Designing a minibinder against calmodulin

Target, calmodulin: MAANTEQLTEEQIAEFKEAFALFDKDGDGTITTKELGTVMRSLGQNPTEAELQDMISEVDADGNGTIDFPEFLMLMARKMKETDHEDELREAFKVFDKDGNGFISAAELRHVMTNLGEKLSEEEVDEMIREADVDGDGQVNYEEFVRMMTSGATDDKDKKGHK

Starting binder: PISWYEAVIRVLVQRYLESPNDEKAFFAARELYREYFRRTGGRVERLRRYVIREFARSGREALARLFLAPFSQ

Predicted structure:
Amino acid sequence: MAANTEQLTEEQIAEFKEAFALFDKDGDGTITTKELGTVMRSLGQNPTEAELQDMISEVDADGNGTIDFPEFLMLMARKMKETDHEDELREAFKVFDKDGNGFISAAELRHVMTNLGEKLSEEEVDEMIREADVDGDGQVNYEEFVRMMTSGATDDKDKKGHK
Amino acid sequence: PISWYEAVIRVLVQRYLESPNDEKAFFAARELYREYFRRTGGRVERLRRYVIREFARSGREALARLFLAPFSQ
């Protein structure tokens, strides 16, 4: 099995296979390296040229210009599993922290959730704040936010999925 | 009651839909969805409906299926 393919679901593999097959014109189980970007875009991705060259270099070390489906799955599994999401969590925090003071207030949380289609009661908002607010100051700072968003994802005592 | 996981996932989904070149938002949302799905035992119907609706409004129904695909065992 290709490395990292254990992290893809059967449904994801089926979607990737369908996209790959559209560009495997000879039915020989390969696509060209020139087609890699097009296949990825058909799956809603927009890799940069630099990213494409890095991916090609990884799977086409001999320079033969073709990529088979296991190699394509490996590239997509890595793309799906890039886990340095700190920038994305920071950007999400900024959406909640409208005034940029480093804290999410109950009013900010309620406002954002209303814009996202969930009108929360005062009690629901207060409960969310209390869940994240270790200091008890009535607000959520970035460190509390990140800890909350990553503590259930860490595998310190309760090993997720791998065991 | 809505969890912080769902709130943040909704933010990242909207960020992706507004700027599809920012595929990192899609993958970050998917990773958070994976953890949320695990924590709730799959009881994520409100979020699933949100994702299906928002991707459909953007003409990207197939990506909703990729986003919501079952997790490996």

All structures here are computed, and every effect on binding is a prediction drawn from them, not a measurement.

1. The first mutant is A7I/R30T/R38L. Binder A7, in helix 1, rests against the target's M113. In helix 2, R30 has no stable partner and R38 hydrogen-bonds to the backbone of target G152. What do these changes do to binding? Prediction: Reduced binding, so the starting design remains the lead. I7 reaches target F96, M113 and M128, but T30 and L38 make no lasting contact. The binder moves, and its R10 loses a hydrogen bond to the backbone of target L116. Crowding at position 7 or the lost bonds could be responsible.

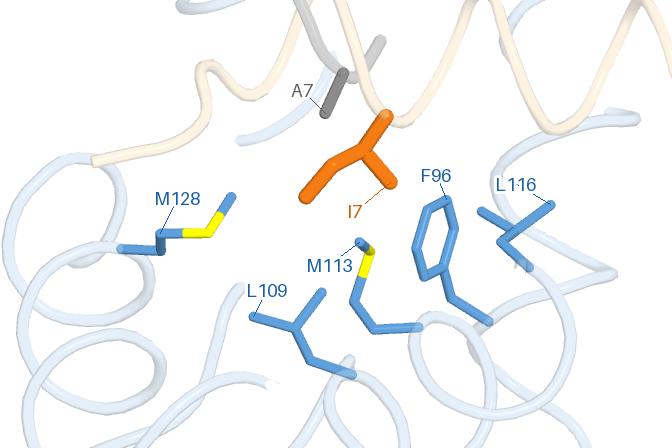
A7I beside target F96, L109, M113, L116 and M128, with the old side chain gray, the new one orange and target residues blue. Throughout, dashed lines are the polar contacts of just the one model drawn; the discussion ignores those that don't recur across predictions.

2. Binder R65, in helix 4, has no regular contact with calmodulin. Is R65->M a poorer binder than the current lead? Prediction: No, a roughly equivalent one, and it is not kept. In a shifted pose, M65 meets target A19, and binder Y16 hydrogen-bonds to the backbone of target S42 and L43. These added contacts bring no clear benefit.

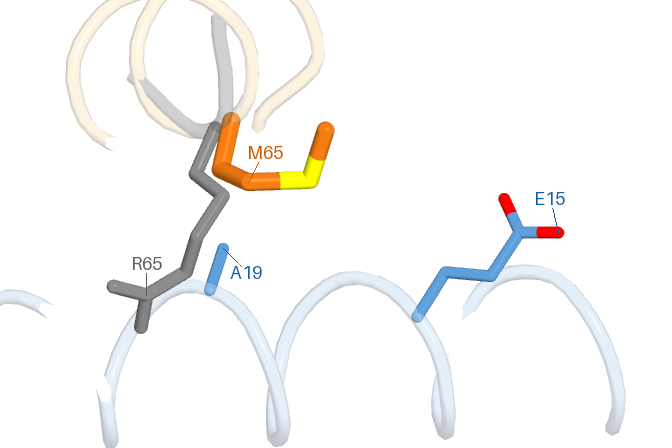
R65M near target E15 and A19, with the old binder laid onto the new pose.

3. A7->V alone enlarges the small side chain facing target M113. Does it enhance binding? Prediction: No, it reduces binding. Like isoleucine, valine touches target F96, M113 and M128, and the binder again moves. Even with a new salt bridge from binder R65 to target E18, the mutant falls behind. A branched side chain here probably keeps helix 1 from seating well.

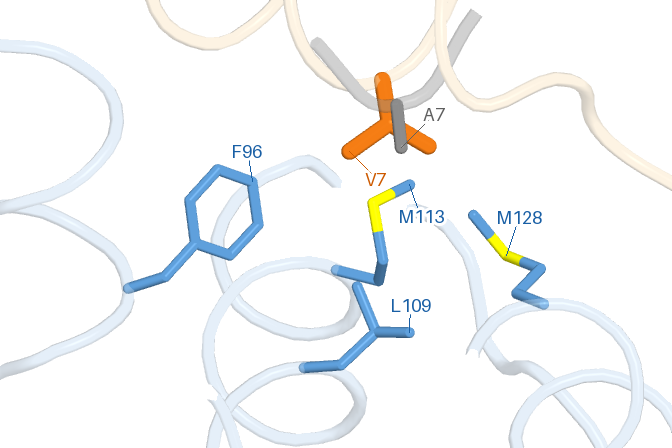
A7V among target F96, L109, M113 and M128.

4. Binder R39, in helix 2, only grazes target G152. What follows for binding from R39->M? Prediction: Essentially unaltered binding, and the lead stands. Methionine lies more closely against G152, but a glycine in a loop offers little surface to bury, which may be why nothing is gained.

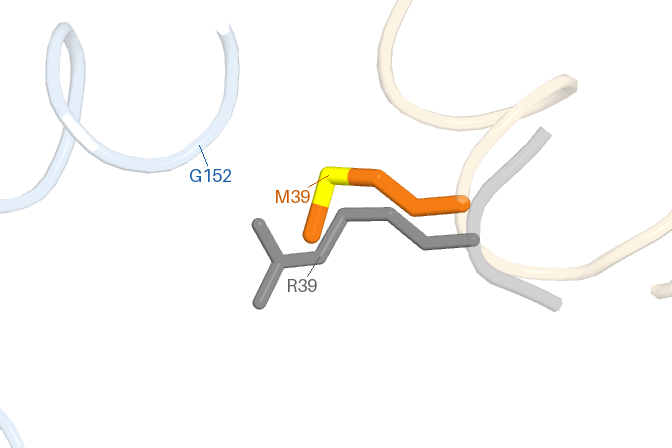
R39M next to target G152.

5. In P1Y/Y50F/S72T, all three original residues sit at the fringe: binder P1 brushes target E124, Y50 in helix 3 brushes L116, and S72 brushes E6. Is this mutant a poorer binder than the current lead? Prediction: Yes, a poorer binder, and it is dropped. Y1 finds no stable partner, F50 settles against target L116, and T72 just reaches target Q7. The pose shifts, bringing binder A7 against target F96. These contacts do not explain the loss.

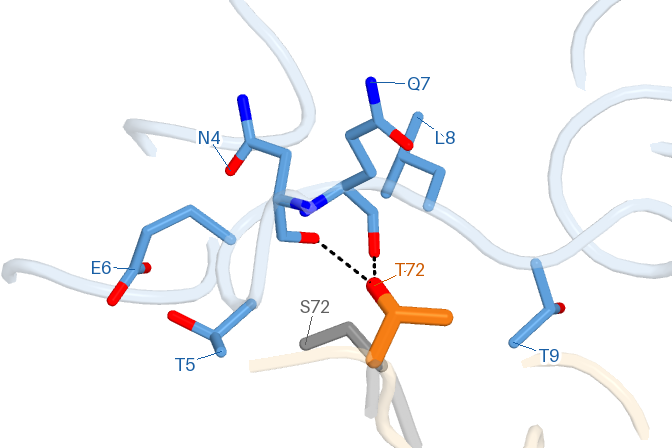
S72T beside the target stretch from N4 to T9.

6. Binder E35, in helix 2, lies against target G152. Does reversing its charge with E35->R enhance binding? Prediction: No, binding is about the same, and glutamate stays. The binder shifts and arginine hydrogen-bonds to the backbone of target M149. One peripheral contact seems to replace another of similar worth.

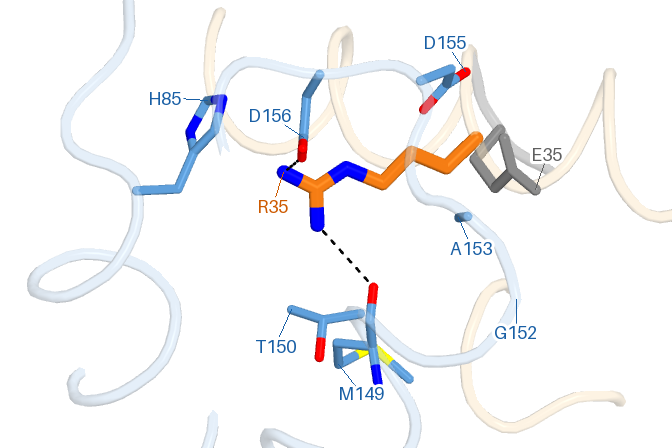
E35R near target H85, M149, G152, D155 and D156.

7. Next comes W4V/N21Q/L66Y. Binder W4, in helix 1, nestles among target F96, I104, L109, M128, F145 and M148, and hydrogen-bonds to the backbone of M128. Binder N21, in a loop, hydrogen-bonds to target N46, while L66 in helix 4 skims target L43. What is the consequence for binding? Prediction: Greatly reduced binding, and the mutant is discarded. No reliable pose emerges, so there are no new contacts to read. Valine can neither fill a tryptophan's pocket nor donate its side-chain hydrogen bond, making W4->V the likeliest cause, though it is not tested alone.

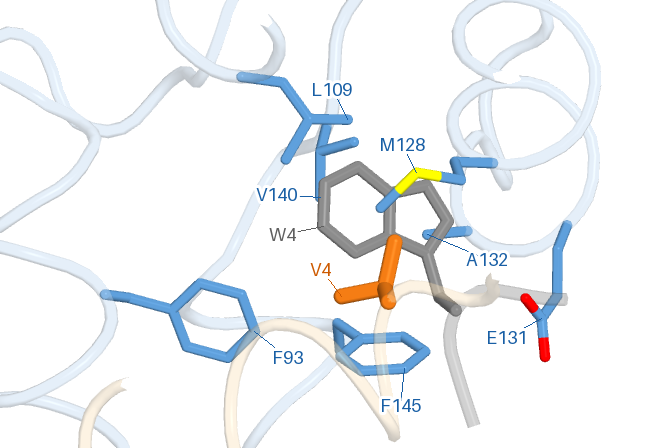
W4V with target F93, L109, M128, E131, A132, V140 and F145.

8. Binder R30 in helix 2 has no consistent target partner. Is R30->E a poorer binder than the current lead? Prediction: No, an equivalent binder, and the lead is unchanged. Glutamate finds no partner either, so charge here apparently matters little.

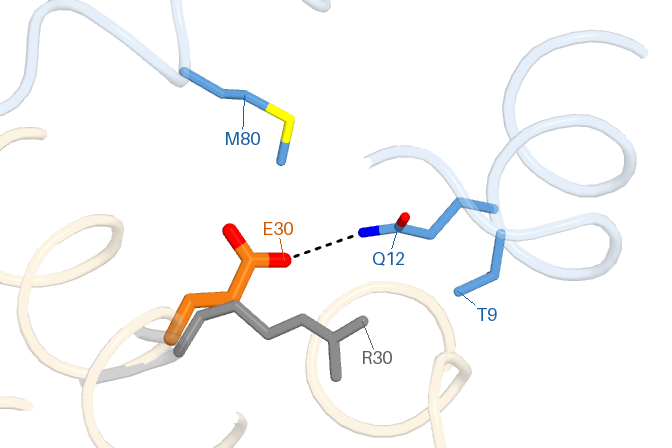
R30E with target T9, Q12 and M80.

9. Binder A28, in helix 2, sits against target H85 and E88. Does A28->V enhance binding? Prediction: Yes, it enhances binding, and this mutant becomes the current lead. Valine keeps both partners, while a shift in pose brings binder K24 against target D84, though it also puts binder E6 near the like-charged target E118. The extra methyl groups probably fill spare room against this target helix. The same substitution that hurts at position 7 helps here.

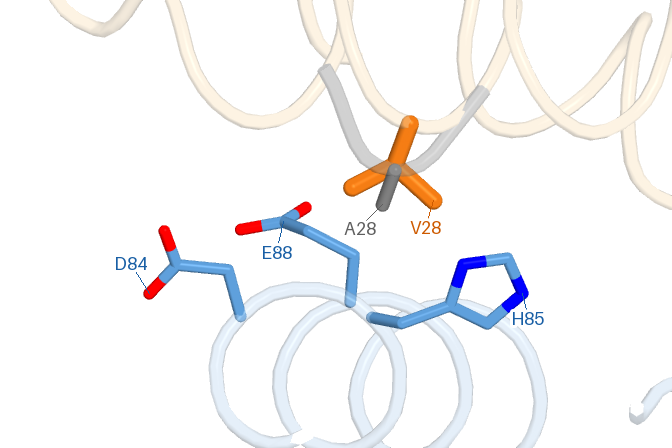
A28V against target D84, H85 and E88.

10. Now take E31G/R39L/R46F on the new lead. Binder E31 in helix 2 forms a salt bridge with target K81, R39 lightly touches target T150 and G152, and R46 in helix 3 pairs with target E118. How does binding respond? Prediction: Sharply reduced binding, so none is kept. No replacement holds a target contact, and as the pose shifts, binder I2 leaves target L120 and M128. Losing both salt bridges is a plausible cause, and glycine may also loosen helix 2, but the effects cannot be separated.

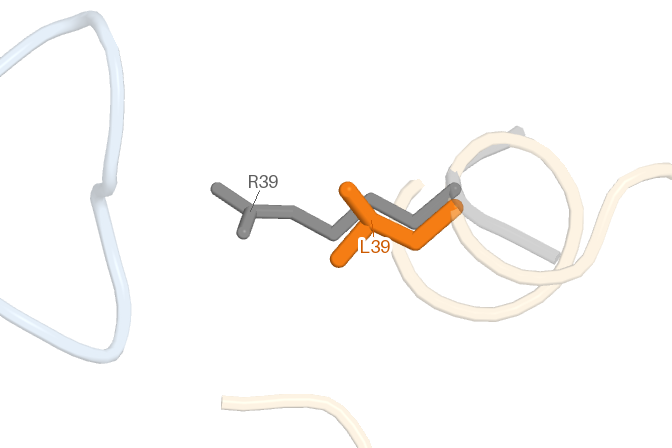
R39L with the old binder laid onto the new pose and no target residue close enough to draw.

11. Consider I2Y/V8M/R10V. Binder I2, just before helix 1, touches target E118, L120 and M128. Within the helix, V8 meets target F145 and M149, while R10 hydrogen-bonds to the backbone of L116 and forms a salt bridge with E118. Is this mutant a poorer binder than the current lead? Prediction: No, a comparable binder, and the lead holds. In an altered pose, Y2 adds target M113 and E124 and hydrogen-bonds to E118. M8 reaches target L89, A92, F93 and F96, and V10 lies on V112, N115 and L116. Broader hydrophobic packing may offset the loss of R10's polar bonds.

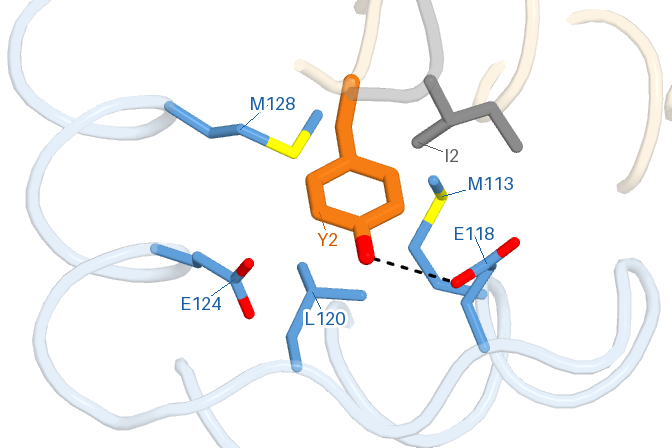
I2Y among target M113, E118, L120, E124 and M128.

12. The mutant Y5F/A7Y/R15H alters helix 1, where Y5 rests on target M149, A7 on M113, and R15 forms salt bridges with E88 and E91. Does it enhance binding? Prediction: No, it greatly reduces binding and is set aside. F5 retains target M149, Y7 touches M113 and M128, and H15 trades both salt bridges for contact with V95. The binder moves, and its W4 loses target I104 and F145. Bulk at position 7 may pry the tryptophan from its seat, consistent with the valine result, though the lost bridges could matter as much.

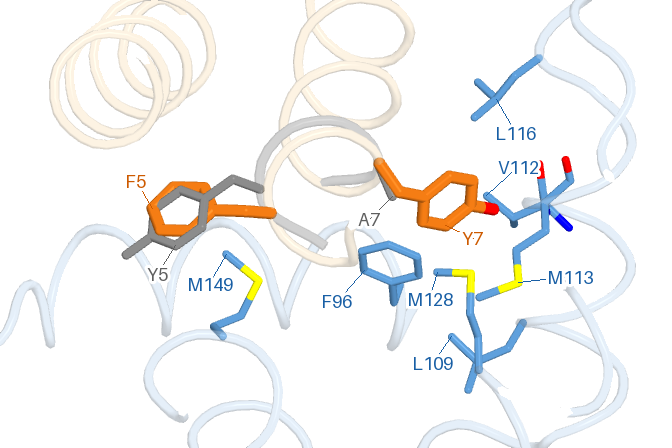
A7Y and Y5F with target F96, L109, M113, M128 and M149, the old binder laid onto the new pose.

13. Binder Y50, in helix 3, makes only glancing contact with target L116. What does Y50->E do to binding? Prediction: Greatly reduced binding, so tyrosine stays. Glutamate lands near target E118, and repulsion between the two acids is the likely reason. Farther off, binder K24 loses target D84 and binder L32 loses H85. Even a position that hardly touches the target can be sensitive to charge.

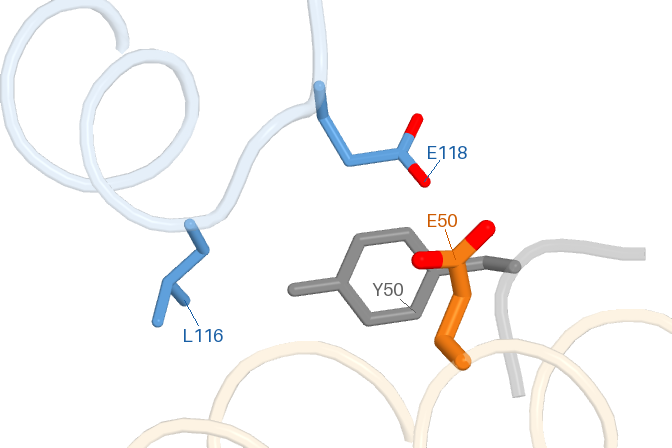
Y50E near target L116 and E118.

14. Binder K24, in helix 2, leans on target D84 and E88. Is K24->R a poorer binder than the current lead? Prediction: No, an equivalent binder, and lysine is retained. Arginine forms salt bridges with target D84, D87 and E88. Lysine already supplies positive charge to this acidic patch, so the extra pairing may add little.

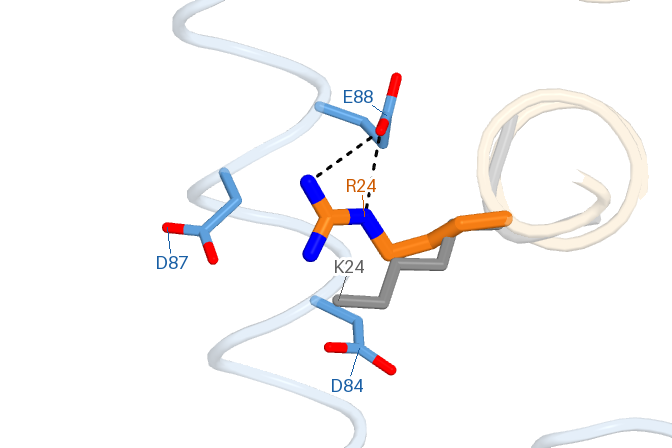
K24R facing target D84, D87 and E88.

15. In P1S/A25P/L66N, binder P1 starts against target E127, A25 in helix 2 just touches E88, and L66 has no stable contact. Does this mutant enhance binding? Prediction: Yes, it enhances binding, and all three changes enter the current lead. S1 only brushes target E124 and E127, and N66 has no partner. P25 packs against target E88, and binder V28 now reaches D84 too. Proline can suit the first turn of a helix and may steady this one, but no change can be credited separately.

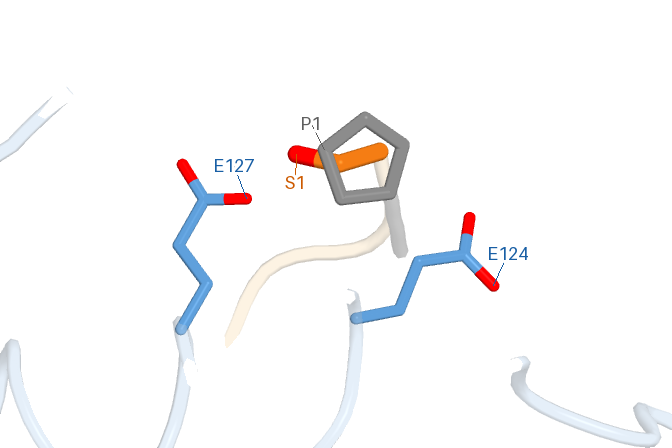
P1S near target E124 and E127.

16. Now try R10K/F27R/Y50F. Binder R10 grips target L116 and E118, F27 in helix 2 lies on target A3, N4 and T5, and Y50 skims L116. What is the effect on binding? Prediction: Little altered binding, and the lead remains. K10 keeps the salt bridge to target E118 but loses L116, R27 pairs with target D84, and F50 still skims L116. Binder S1 gains a hydrogen bond to target E131, while I2 loses L120 and M128. Gains and losses appear to cancel.

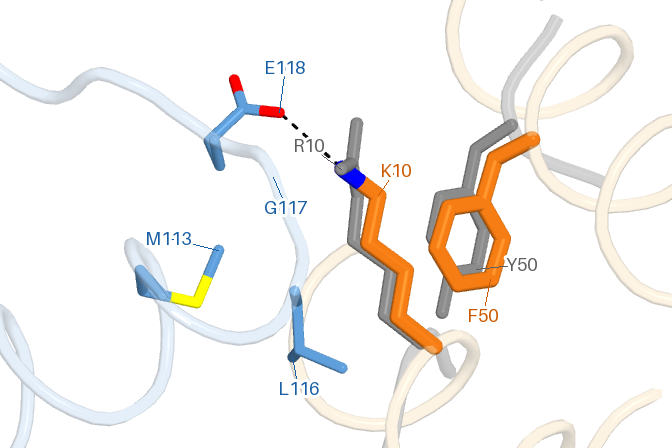
R10K and Y50F with target M113, L116, G117 and E118.

17. In the current lead, binder E35 only brushes target G152. Is E35->Y a poorer binder? Prediction: No, an equivalent binder, and it is not adopted. The ring lies against G152, yet like arginine it brings no clear gain, suggesting a tolerant edge position.

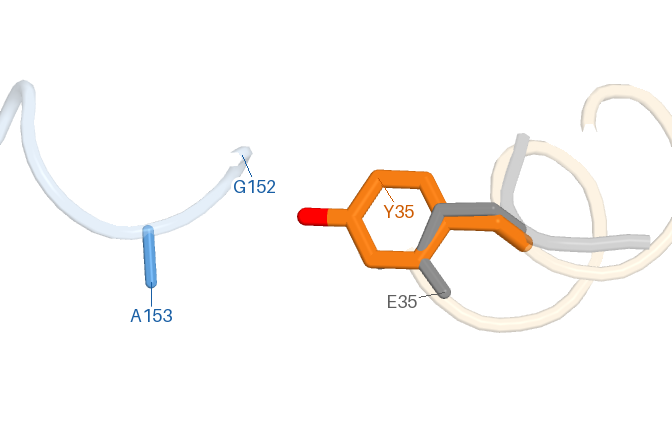
E35Y beside target G152 and A153.

The best design overall is mutant 15, carrying P1S/A25P/A28V/L66N. It has a confidently modelled interface and is predicted to bind far better than the starting design.

Final binder: SISWYEAVIRVLVQRYLESPNDEKPFFVARELYREYFRRTGGRVERLRRYVIREFARSGREALARNFLAPFSQ

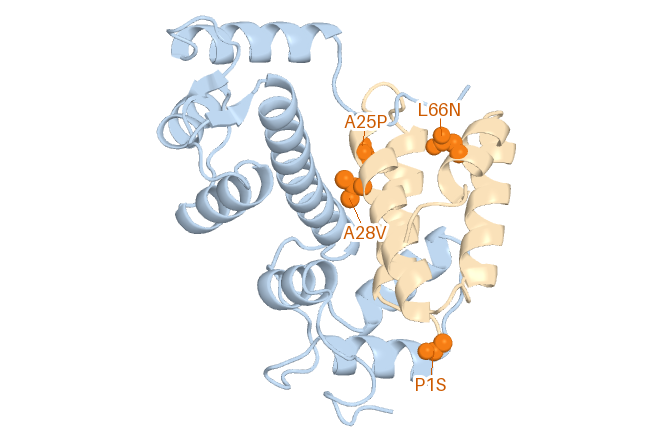
The whole final complex, with the target pale blue, the binder pale orange and side chains that differ from the start as orange spheres.

What does calmodulin want from a binder? The predictions favor a hydrophobic face on helix 1, built around a large aromatic residue at position 4 that fills the pocket lined by target I104, L109, M128, F145 and M148. Binder I2, Y5, V8 and V11 extend that face, while position 7 does best as a small alanine. On helix 2, they favor valine at 28 against target D84, H85 and E88, with proline at 25 as part of a beneficial trio.

Around this core, the favored designs complement the target's charges: binder R10 and R46 near target E118, R15 with E88 and E91, a basic residue at 24 by D84, and E31 with K81. Positions 30, 35, 39 and 65 tolerate the single changes tried, without benefit. The predictions argue against enlarging position 7 or placing an acid at 50 and, less directly, against shrinking W4 or removing several salt bridges together.